The target was the CRISPR-associated DxTHG motif protein from Helicobacter cinaedi.

Target sequence: MLIIMILGMVGINKDRQKSFAKYTSQDFNIIDKEYSNSTDVLLSNFPNAKFEFITTKEALERQKLVFDDRLEYLHKLESHAHELKSNDDIDLVLRKVLEIIQTSKDSHQKILLDITHGMRHQPLMAAFGATLARVDMKADIQILYAKEIKPNKEYEYIFLDKYSDLGINAILLNGFISTLSMPKLPP

Starting minibinder: GFDFEELLDEAFQDFFGGFSDFGSDISFQSMAKLLKKVVEVLKKEGVSPEDRIEFLIQLVRKFVEFLSQ

Modelled complex:
């Protein structure tokens, strides 16, 4: 199994204290404990998966603080980070998703793409990357999102492809539209 | 090469231009459906994998620009 994750800023508060929440799923088993974020959940519950992380420098440094007491997680973060050179180029996330899948040696593997912690255009562009990988590369890829049930306290995983059309658009488009920070396209 | 800009405008207009209420019909799913149709056409025409990916990325960028209006 390959797990592709967008790293975010969640898991540590303003006072550098680690934050925790409950995560549940109807689709896979999650060990009953609290987790710092979705990255923590997937690293803890899929120890044998291959992990590839799409991240900014800032998000990677934040996650290194979140996981500073877990050497195995730090090693995976440092060894499998794909750093985005700029947040202003909207297609970099899409291209990284395709690049990670193309460089994978296992063409028959199941792929999970977790967009939970993506900001701005990242969730939408990652989801389009998954679409292109399915159609053009015949990748076996599903999009995973941890939906907030109680603010900062409880989350439930959904597979985005099985979710309602309204819910998919709310997750992918509202974050993008609210930022409106996209660069102009070339002529 | 391809004249990507002209072809992009035609593909986008043909797929979305028939809707009387663009707001209600514009979605991730409608764009994903367009991408699937375009991939099928490009493969049938023998377009290289690299050129297909670049064309599809530009089509996604066009969609993002449309959402930003």
């Amino acid at each position: 199994m390959l797990i592709i994750m967008i790293l975010g800023m969640v898991g540590i508060n303003k006072d550098r204290q680690k934050s925790f929440a409950k995560y549940t799923s109807q689709d896979f088993n999650i060990i009953d404990k609290e987790y710092s974020n979705s990255t923590d959940v997937l690293l803890s519950n899929f120890p044998n998966a291959k992990f590839e992380f799409i991240t900014t420098k800032e998000a990677l440094e934040r996650q290194k603080l979140v996981f500073d007491d877990r050497l195995e997680y730090l090693h995976k973060l440092e060894s499998h980070a794909h750093e985005l050179k700029s947040n202003d180029d909207i297609d970099l996330v899409l291209r990284k998703v395709l690049e990670i899948i193309q460089t994978s040696k296992d063409s028959h593997q199941k792929i999970l793409l977790d967009i939970t912690h993506g900001m701005r255009h990242q969730p939408l562009m990652a989801a389009f990357g998954a679409t292109l990988a399915r159609v053009d590369m015949k990748a076996d890829i599903q999009i995973l999102y941890a939906k907030e049930i109680k603010p900062n306290k409880e989350y439930e995983y959904i597979f985005l492809d099985k979710y309602s059309d309204l819910g998919i658009n709310a997750i992918l488009l509202n974050g993008f539209i609210s930022t409106l920070s996209m660069p102009k396209l070339p002529p | 090469g391809f004249d990507f800009e002209e072809l992009l405008d035609e593909a986008f207009q043909d797929f979305f231009g028939g809707f009387s209420d663009f707001g209600s019909d514009i979605s991730f799913q409608s764009m994903a459906k367009l991408l699937k149709k375009v991939v099928e056409v490009l493969k049938k025409e023998g377009v290289s994998p690299e050129d297909r990916i670049e064309f599809l990325i530009q089509l996604v960028r066009k969609f993002v620009e449309f959402l930003s209006q």

Every structure and every effect on binding described here was computed, and none was measured in an experiment.

## Round 1: positions 36 and 38

We began with two swaps in the binder's second helix, K to E at position 36 and V to S at position 38. K36 rested against the target's V135, while V38 made no lasting contact.

Predicted affinity increased, and this became the working design. E36 still leaned on V135, and S38 stayed off the target, so the contacts did not explain the gain.

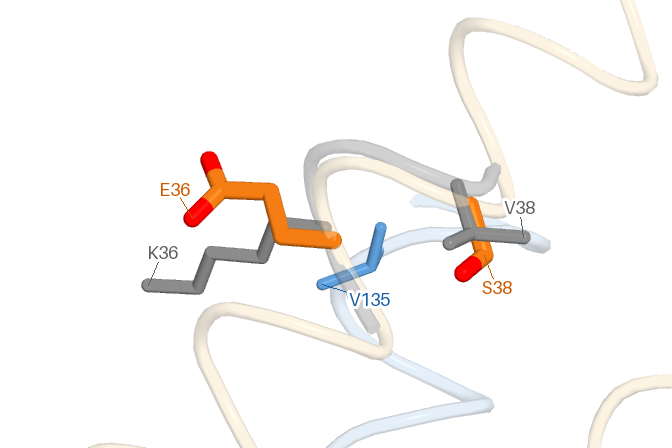
The swaps at positions 36 and 38 with target V135, showing old side chains in gray, new ones in orange and target residues in blue. In every panel, a dashed line is a polar contact in that particular model; the text counts only contacts that most of the models share.

## Round 2: positions 28, 57 and 67

Next came F to R at position 28, I to W at position 57 and L to R at position 67. F28 nestled among the target's L124, A127, F128, I168 and L172, its backbone hydrogen-bonded to N169. In the third helix, I57 touched target D91, L94 and R95, and L67 touched target F176.

The variant scored far below the working design and was dropped. It had no reliable docked structure. Charges on greasy surfaces and a bulky tryptophan were all plausible culprits.

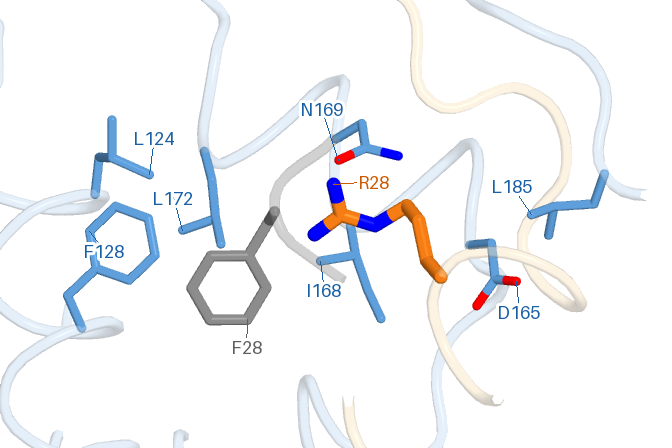
F to R at position 28, overlaid on the earlier pose, with target residues including L124, F128, I168 and L172.

## Round 3: positions 61 and 67

This round combined R to L at position 61 with L to E at position 67. R61 formed salt bridges with the target's D89 and D91, and L67 lay against its F176.

Predicted binding was weaker, so neither swap was kept. L61 traded the salt bridges for packing against target I90 and D91, while E67 only grazed F176. The binder's I53 and I57 also lost contacts. Either the missing charge pairs or an acid beside an aromatic ring could have been responsible.

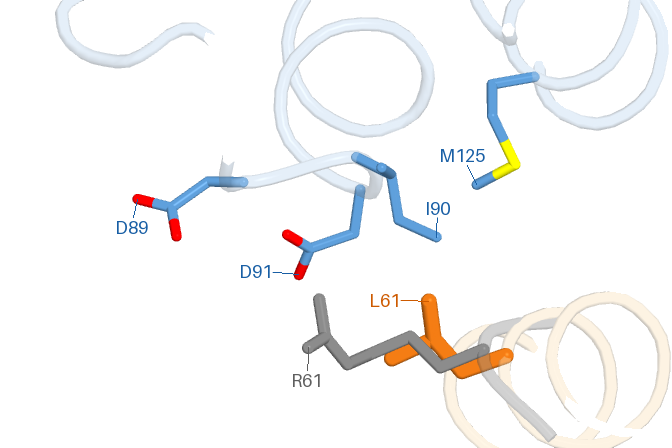
R to L at position 61, with target D89, I90, D91 and M125.

## Round 4: position 28

Here there was just one swap, F to D at position 28, replacing the ring that sat in the target's hydrophobic patch around F128 and L172.

Predicted affinity decreased sharply, and F28 stayed. The complex could not be modelled with confidence. Aspartate probably failed because it is too small to fill the patch and costly to pull out of water.

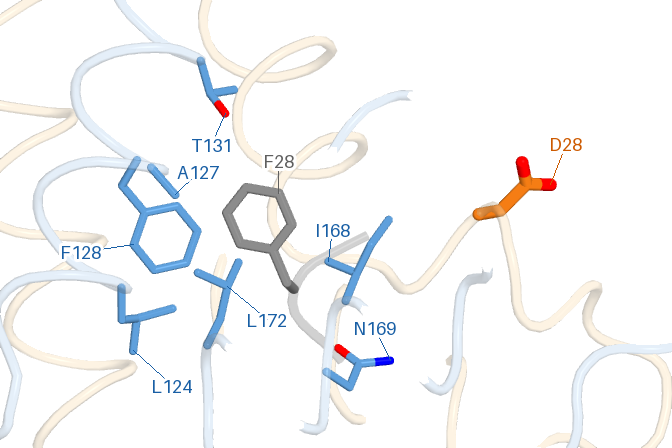
F to D at position 28, overlaid on the earlier pose, with target residues including A127, F128 and L172.

## Round 5: positions 27 and 29

The swaps were S to E at position 27 and Q to G at position 29. S27, in a loop, brushed the target's N169. Q29, in the second helix, hydrogen-bonded to target N169 and to both the side chain and backbone of D165.

This pair ranked much lower and was set aside. G29 no longer held the target, and E27, although it touched N169, brought its negative charge close to D165. Lost hydrogen bonds and repulsion may both have contributed.

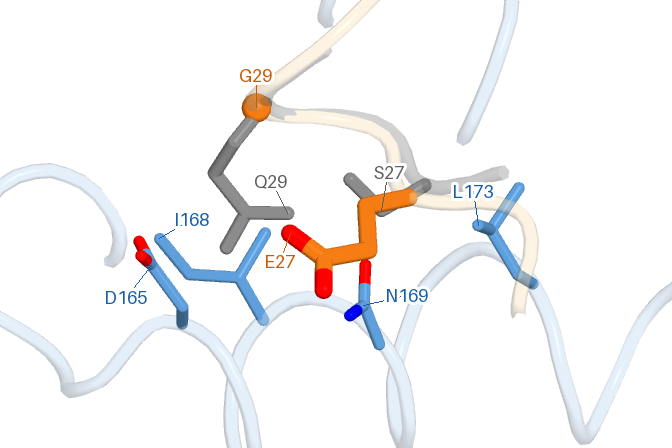
Q to G at position 29 and S to E at position 27, with target D165, I168, N169 and L173.

## Round 6: positions 29, 43 and 64

We then saw Q to L at position 29, K to A at position 43 and V to Y at position 64. Q29 had its hydrogen bonds to target D165 and N169, K43 bonded to the backbone of target D136, and V64 touched target I90 and F176.

The variant was predicted to bind far more weakly and was discarded. Its placement was uncertain. Leucine and alanine cannot make those side-chain hydrogen bonds, and tyrosine may have crowded the space valine occupied.

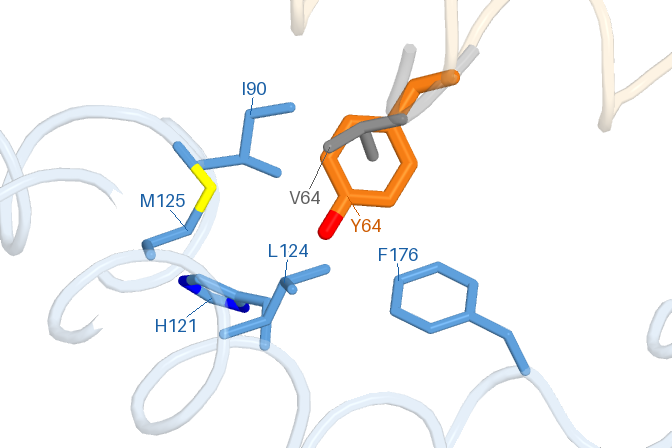
V to Y at position 64, overlaid on the earlier pose, with target residues including I90, M125 and F176.

## Round 7: positions 24, 59 and 61

This round brought S to R at position 24, L to K at position 59 and, again, R to L at position 61. Only R61 had engaged the target, through its salt bridges to D89 and D91.

Predicted binding was stronger, and all three swaps entered the working design. L61 settled against target I90, while R24 and K59 formed no stable contacts. The binder's Q29 also reached target I168, and its I53 reached D136. No one swap could take the credit, but the salt bridges seemed dispensable, which cast suspicion on E67 in round 3.

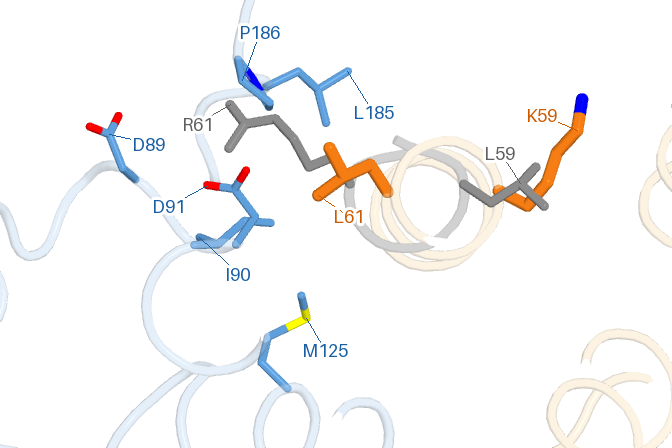
R to L at position 61 and L to K at position 59, with target residues including D89, I90 and D91.

## Round 8: positions 54 and 60

Both swaps fell in the third helix: E to Q at position 54 and V to M at position 60. E54 paired with the target's R95, and V60 fitted against its L94, M125 and F128.

The result scored well below the working design, which stood. No dependable binding geometry emerged. Glutamine removed the charge of a salt bridge, and methionine may have been too long for valine's niche.

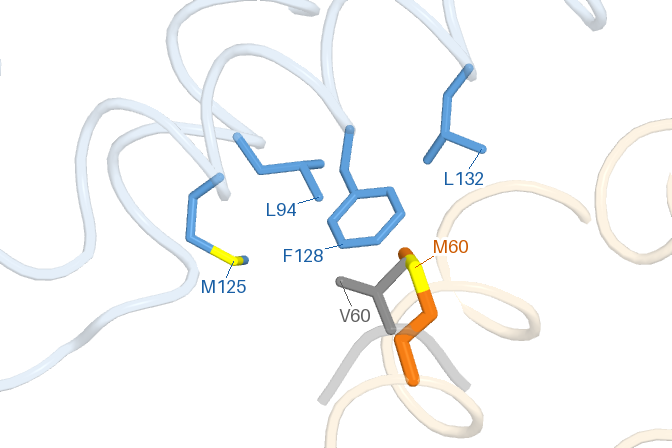
V to M at position 60, overlaid on the earlier pose, with target L94, M125, F128 and L132.

## Round 9: position 32

The swap was A to N at position 32, where the second helix just skimmed the target's T131.

Predicted affinity was essentially unchanged, and A32 remained. N32 touched T131 and hydrogen-bonded to it, but the binder's L35 lost contact with target L132. The gain and the loss may have cancelled.

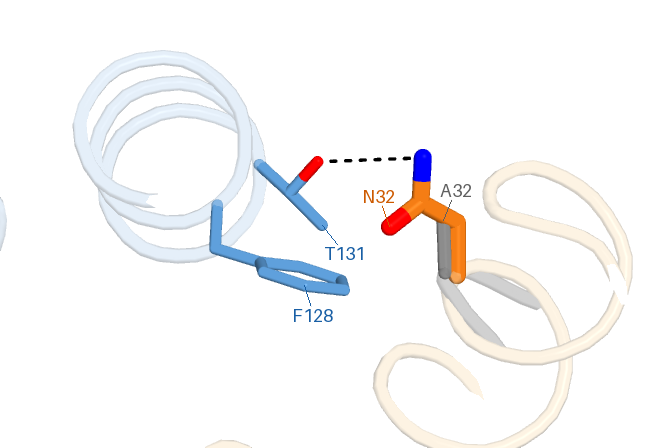
A to N at position 32, with target F128 and T131.

## Round 10: positions 43, 54 and 60

Here we had K to R at position 43, E to K at position 54 and V to T at position 60. On the target, K43 held D136, E54 paired with R95, and V60 met L94, M125 and F128.

The variant ranked far lower and went no further. Its docking was unreliable. Lysine would face the like charge of R95, and threonine would put a hydroxyl among nonpolar groups, so either might have hurt.

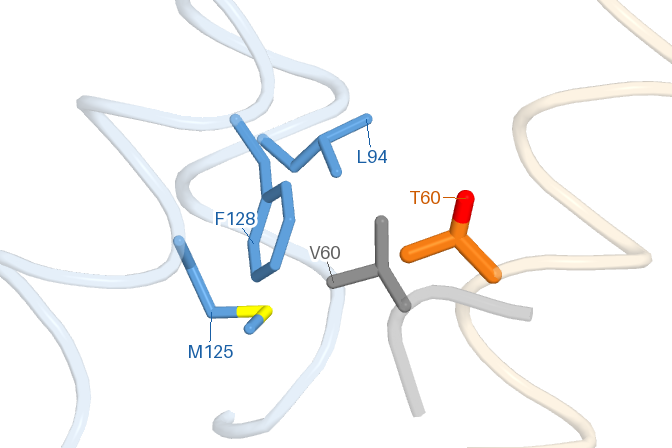
V to T at position 60, with target L94, M125 and F128.

## Round 11: position 4

This swap, F to A at position 4, lay in the first helix, where F4 had no persistent contact with the target.

The variant was predicted to bind more tightly and became the working design. A4 did not engage the target either, leaving the improvement unexplained by contacts.

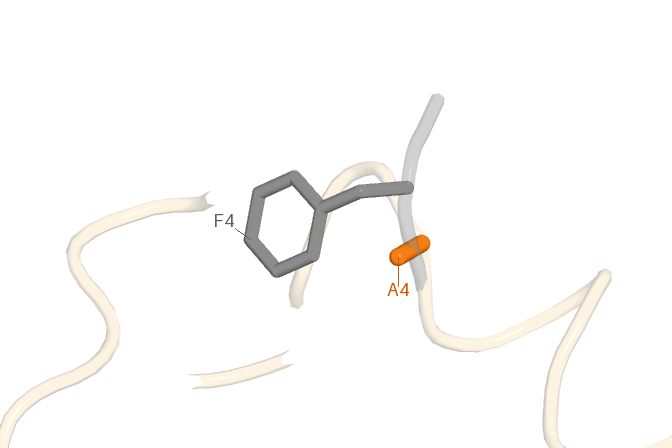
F to A at position 4, with no target residue near enough to draw.

## Round 12: positions 19, 52 and 60

The swaps were F to L at position 19, R to Y at position 52 and V to E at position 60. F19, in the first helix, made no regular target contact. R52 formed a salt bridge with target D136, and V60 sat in its hydrophobic niche.

Predicted affinity decreased steeply, so none was retained. The binder could not be placed with any certainty. Losing the salt bridge and burying an acid were both likely costs.

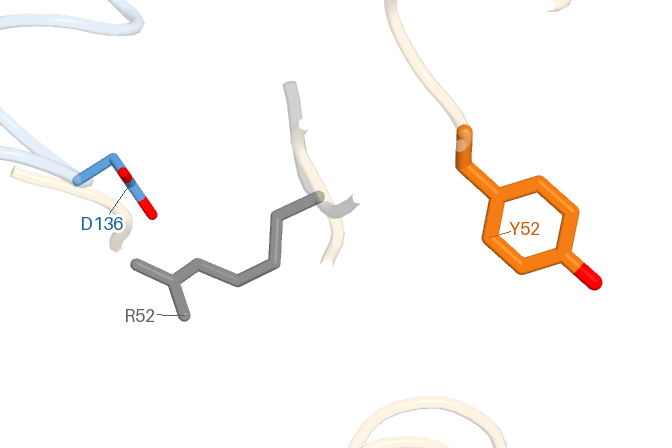
R to Y at position 52, overlaid on the earlier pose, with target D136.

## Round 13: positions 26 and 52

Next were I to V at position 26 and R to N at position 52. I26, in the loop, lightly touched the target's N169 and L173, and R52 paired with its D136.

Predicted binding was much weaker, and the working design was kept. Again there was no trustworthy complex. Because the loop swap was mild, the lost charge pair seemed the likelier cause, though it was not tested alone.

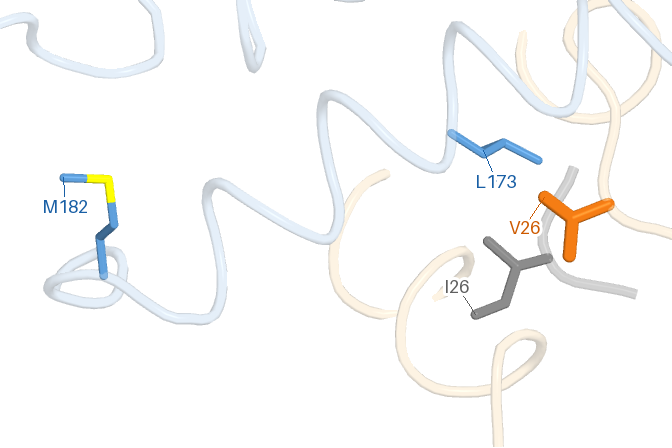
I to V at position 26, with target L173 and M182.

## Round 14: position 63

This round changed F to M at position 63, in the third helix, where the ring lay against the target's F128.

The variant scored far below the working design and was rejected. M63 did not stay on the target, and the binder shifted. Its F16 moved onto target F128, while its F28 lost F128, I168 and the hydrogen bond to N169. The ring at position 63 probably helped hold the whole interface in register.

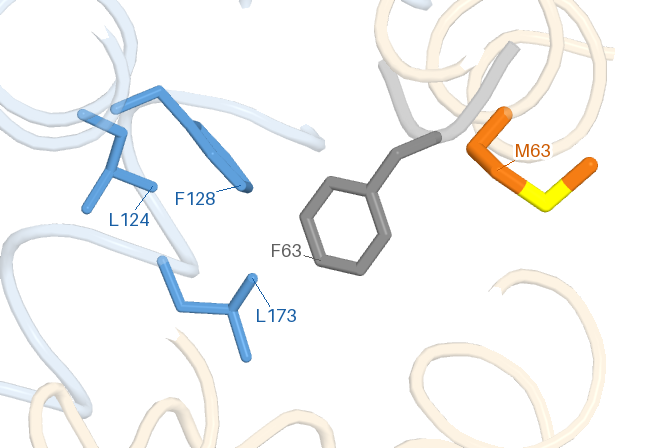
F to M at position 63, with target L124, F128 and L173.

## Round 15: position 67

The swap was L to P at position 67, near the end of the third helix, where leucine touched the target's L173 and F176.

It ranked much lower, so L67 stayed. P67 only brushed target S181, and the binder repositioned, with its F15 and F16 meeting target F128 as its F28 slipped off. Proline likely gave up leucine's hydrophobic reach and may also have disturbed the helix.

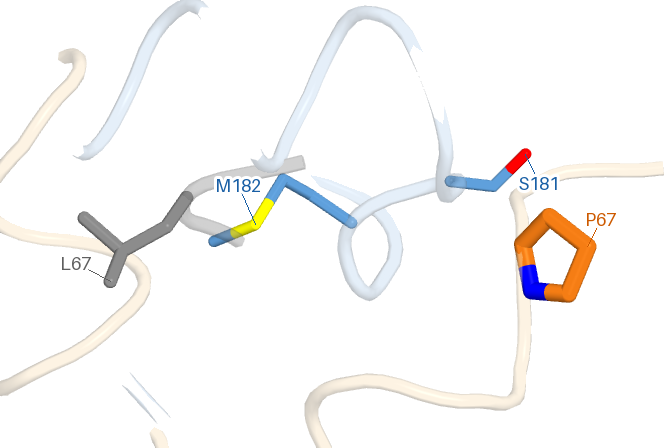
L to P at position 67, with the old binder overlaid on the new pose and target S181 and M182 drawn.

## The design and its target

The best design came from round 11 and also carried the swaps of rounds 1 and 7. It ranked far higher than the start, with a confidently predicted interface.

Final minibinder: GFDAEELLDEAFQDFFGGFSDFGRDISFQSMAKLLEKSVEVLKKEGVSPEDRIEFLIQKVLKFVEFLSQ

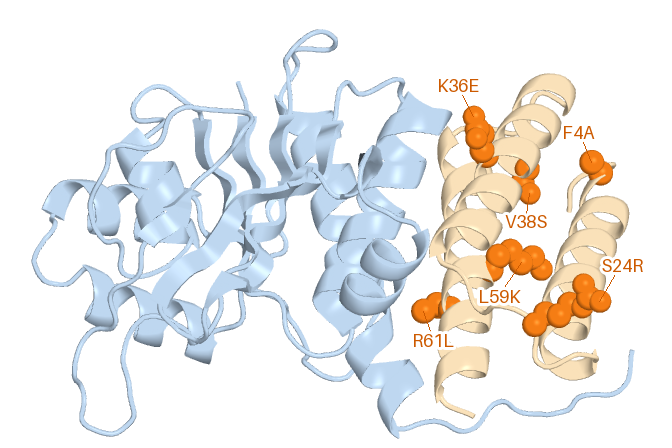
The final complex, with the target in pale blue, the binder in pale orange and side chains that differ from the start as orange spheres.

The predictions favored a hydrophobic face on the binder's second and third helices, centered on the target's F128. The clearest evidence came from single swaps, which supported aromatic rings at binder positions 28 and 63 and leucine at 67. Compact nonpolar residues at 57, 60 and 64 completed that face, although they were only changed alongside other positions. Position 61 accepted leucine against target I90.

Around this core, the predictions favored keeping binder Q29 for hydrogen bonds to target D165 and N169, R52 and K43 for target D136, and E54 for target R95. These preferences also rested on combined swaps.

Lower-ranking designs put charge or extra bulk into the hydrophobic face, removed one of its rings, placed like charges together or introduced proline into the third helix. The predicted gains came from rounds that left the core intact and mostly changed residues with little or no target contact.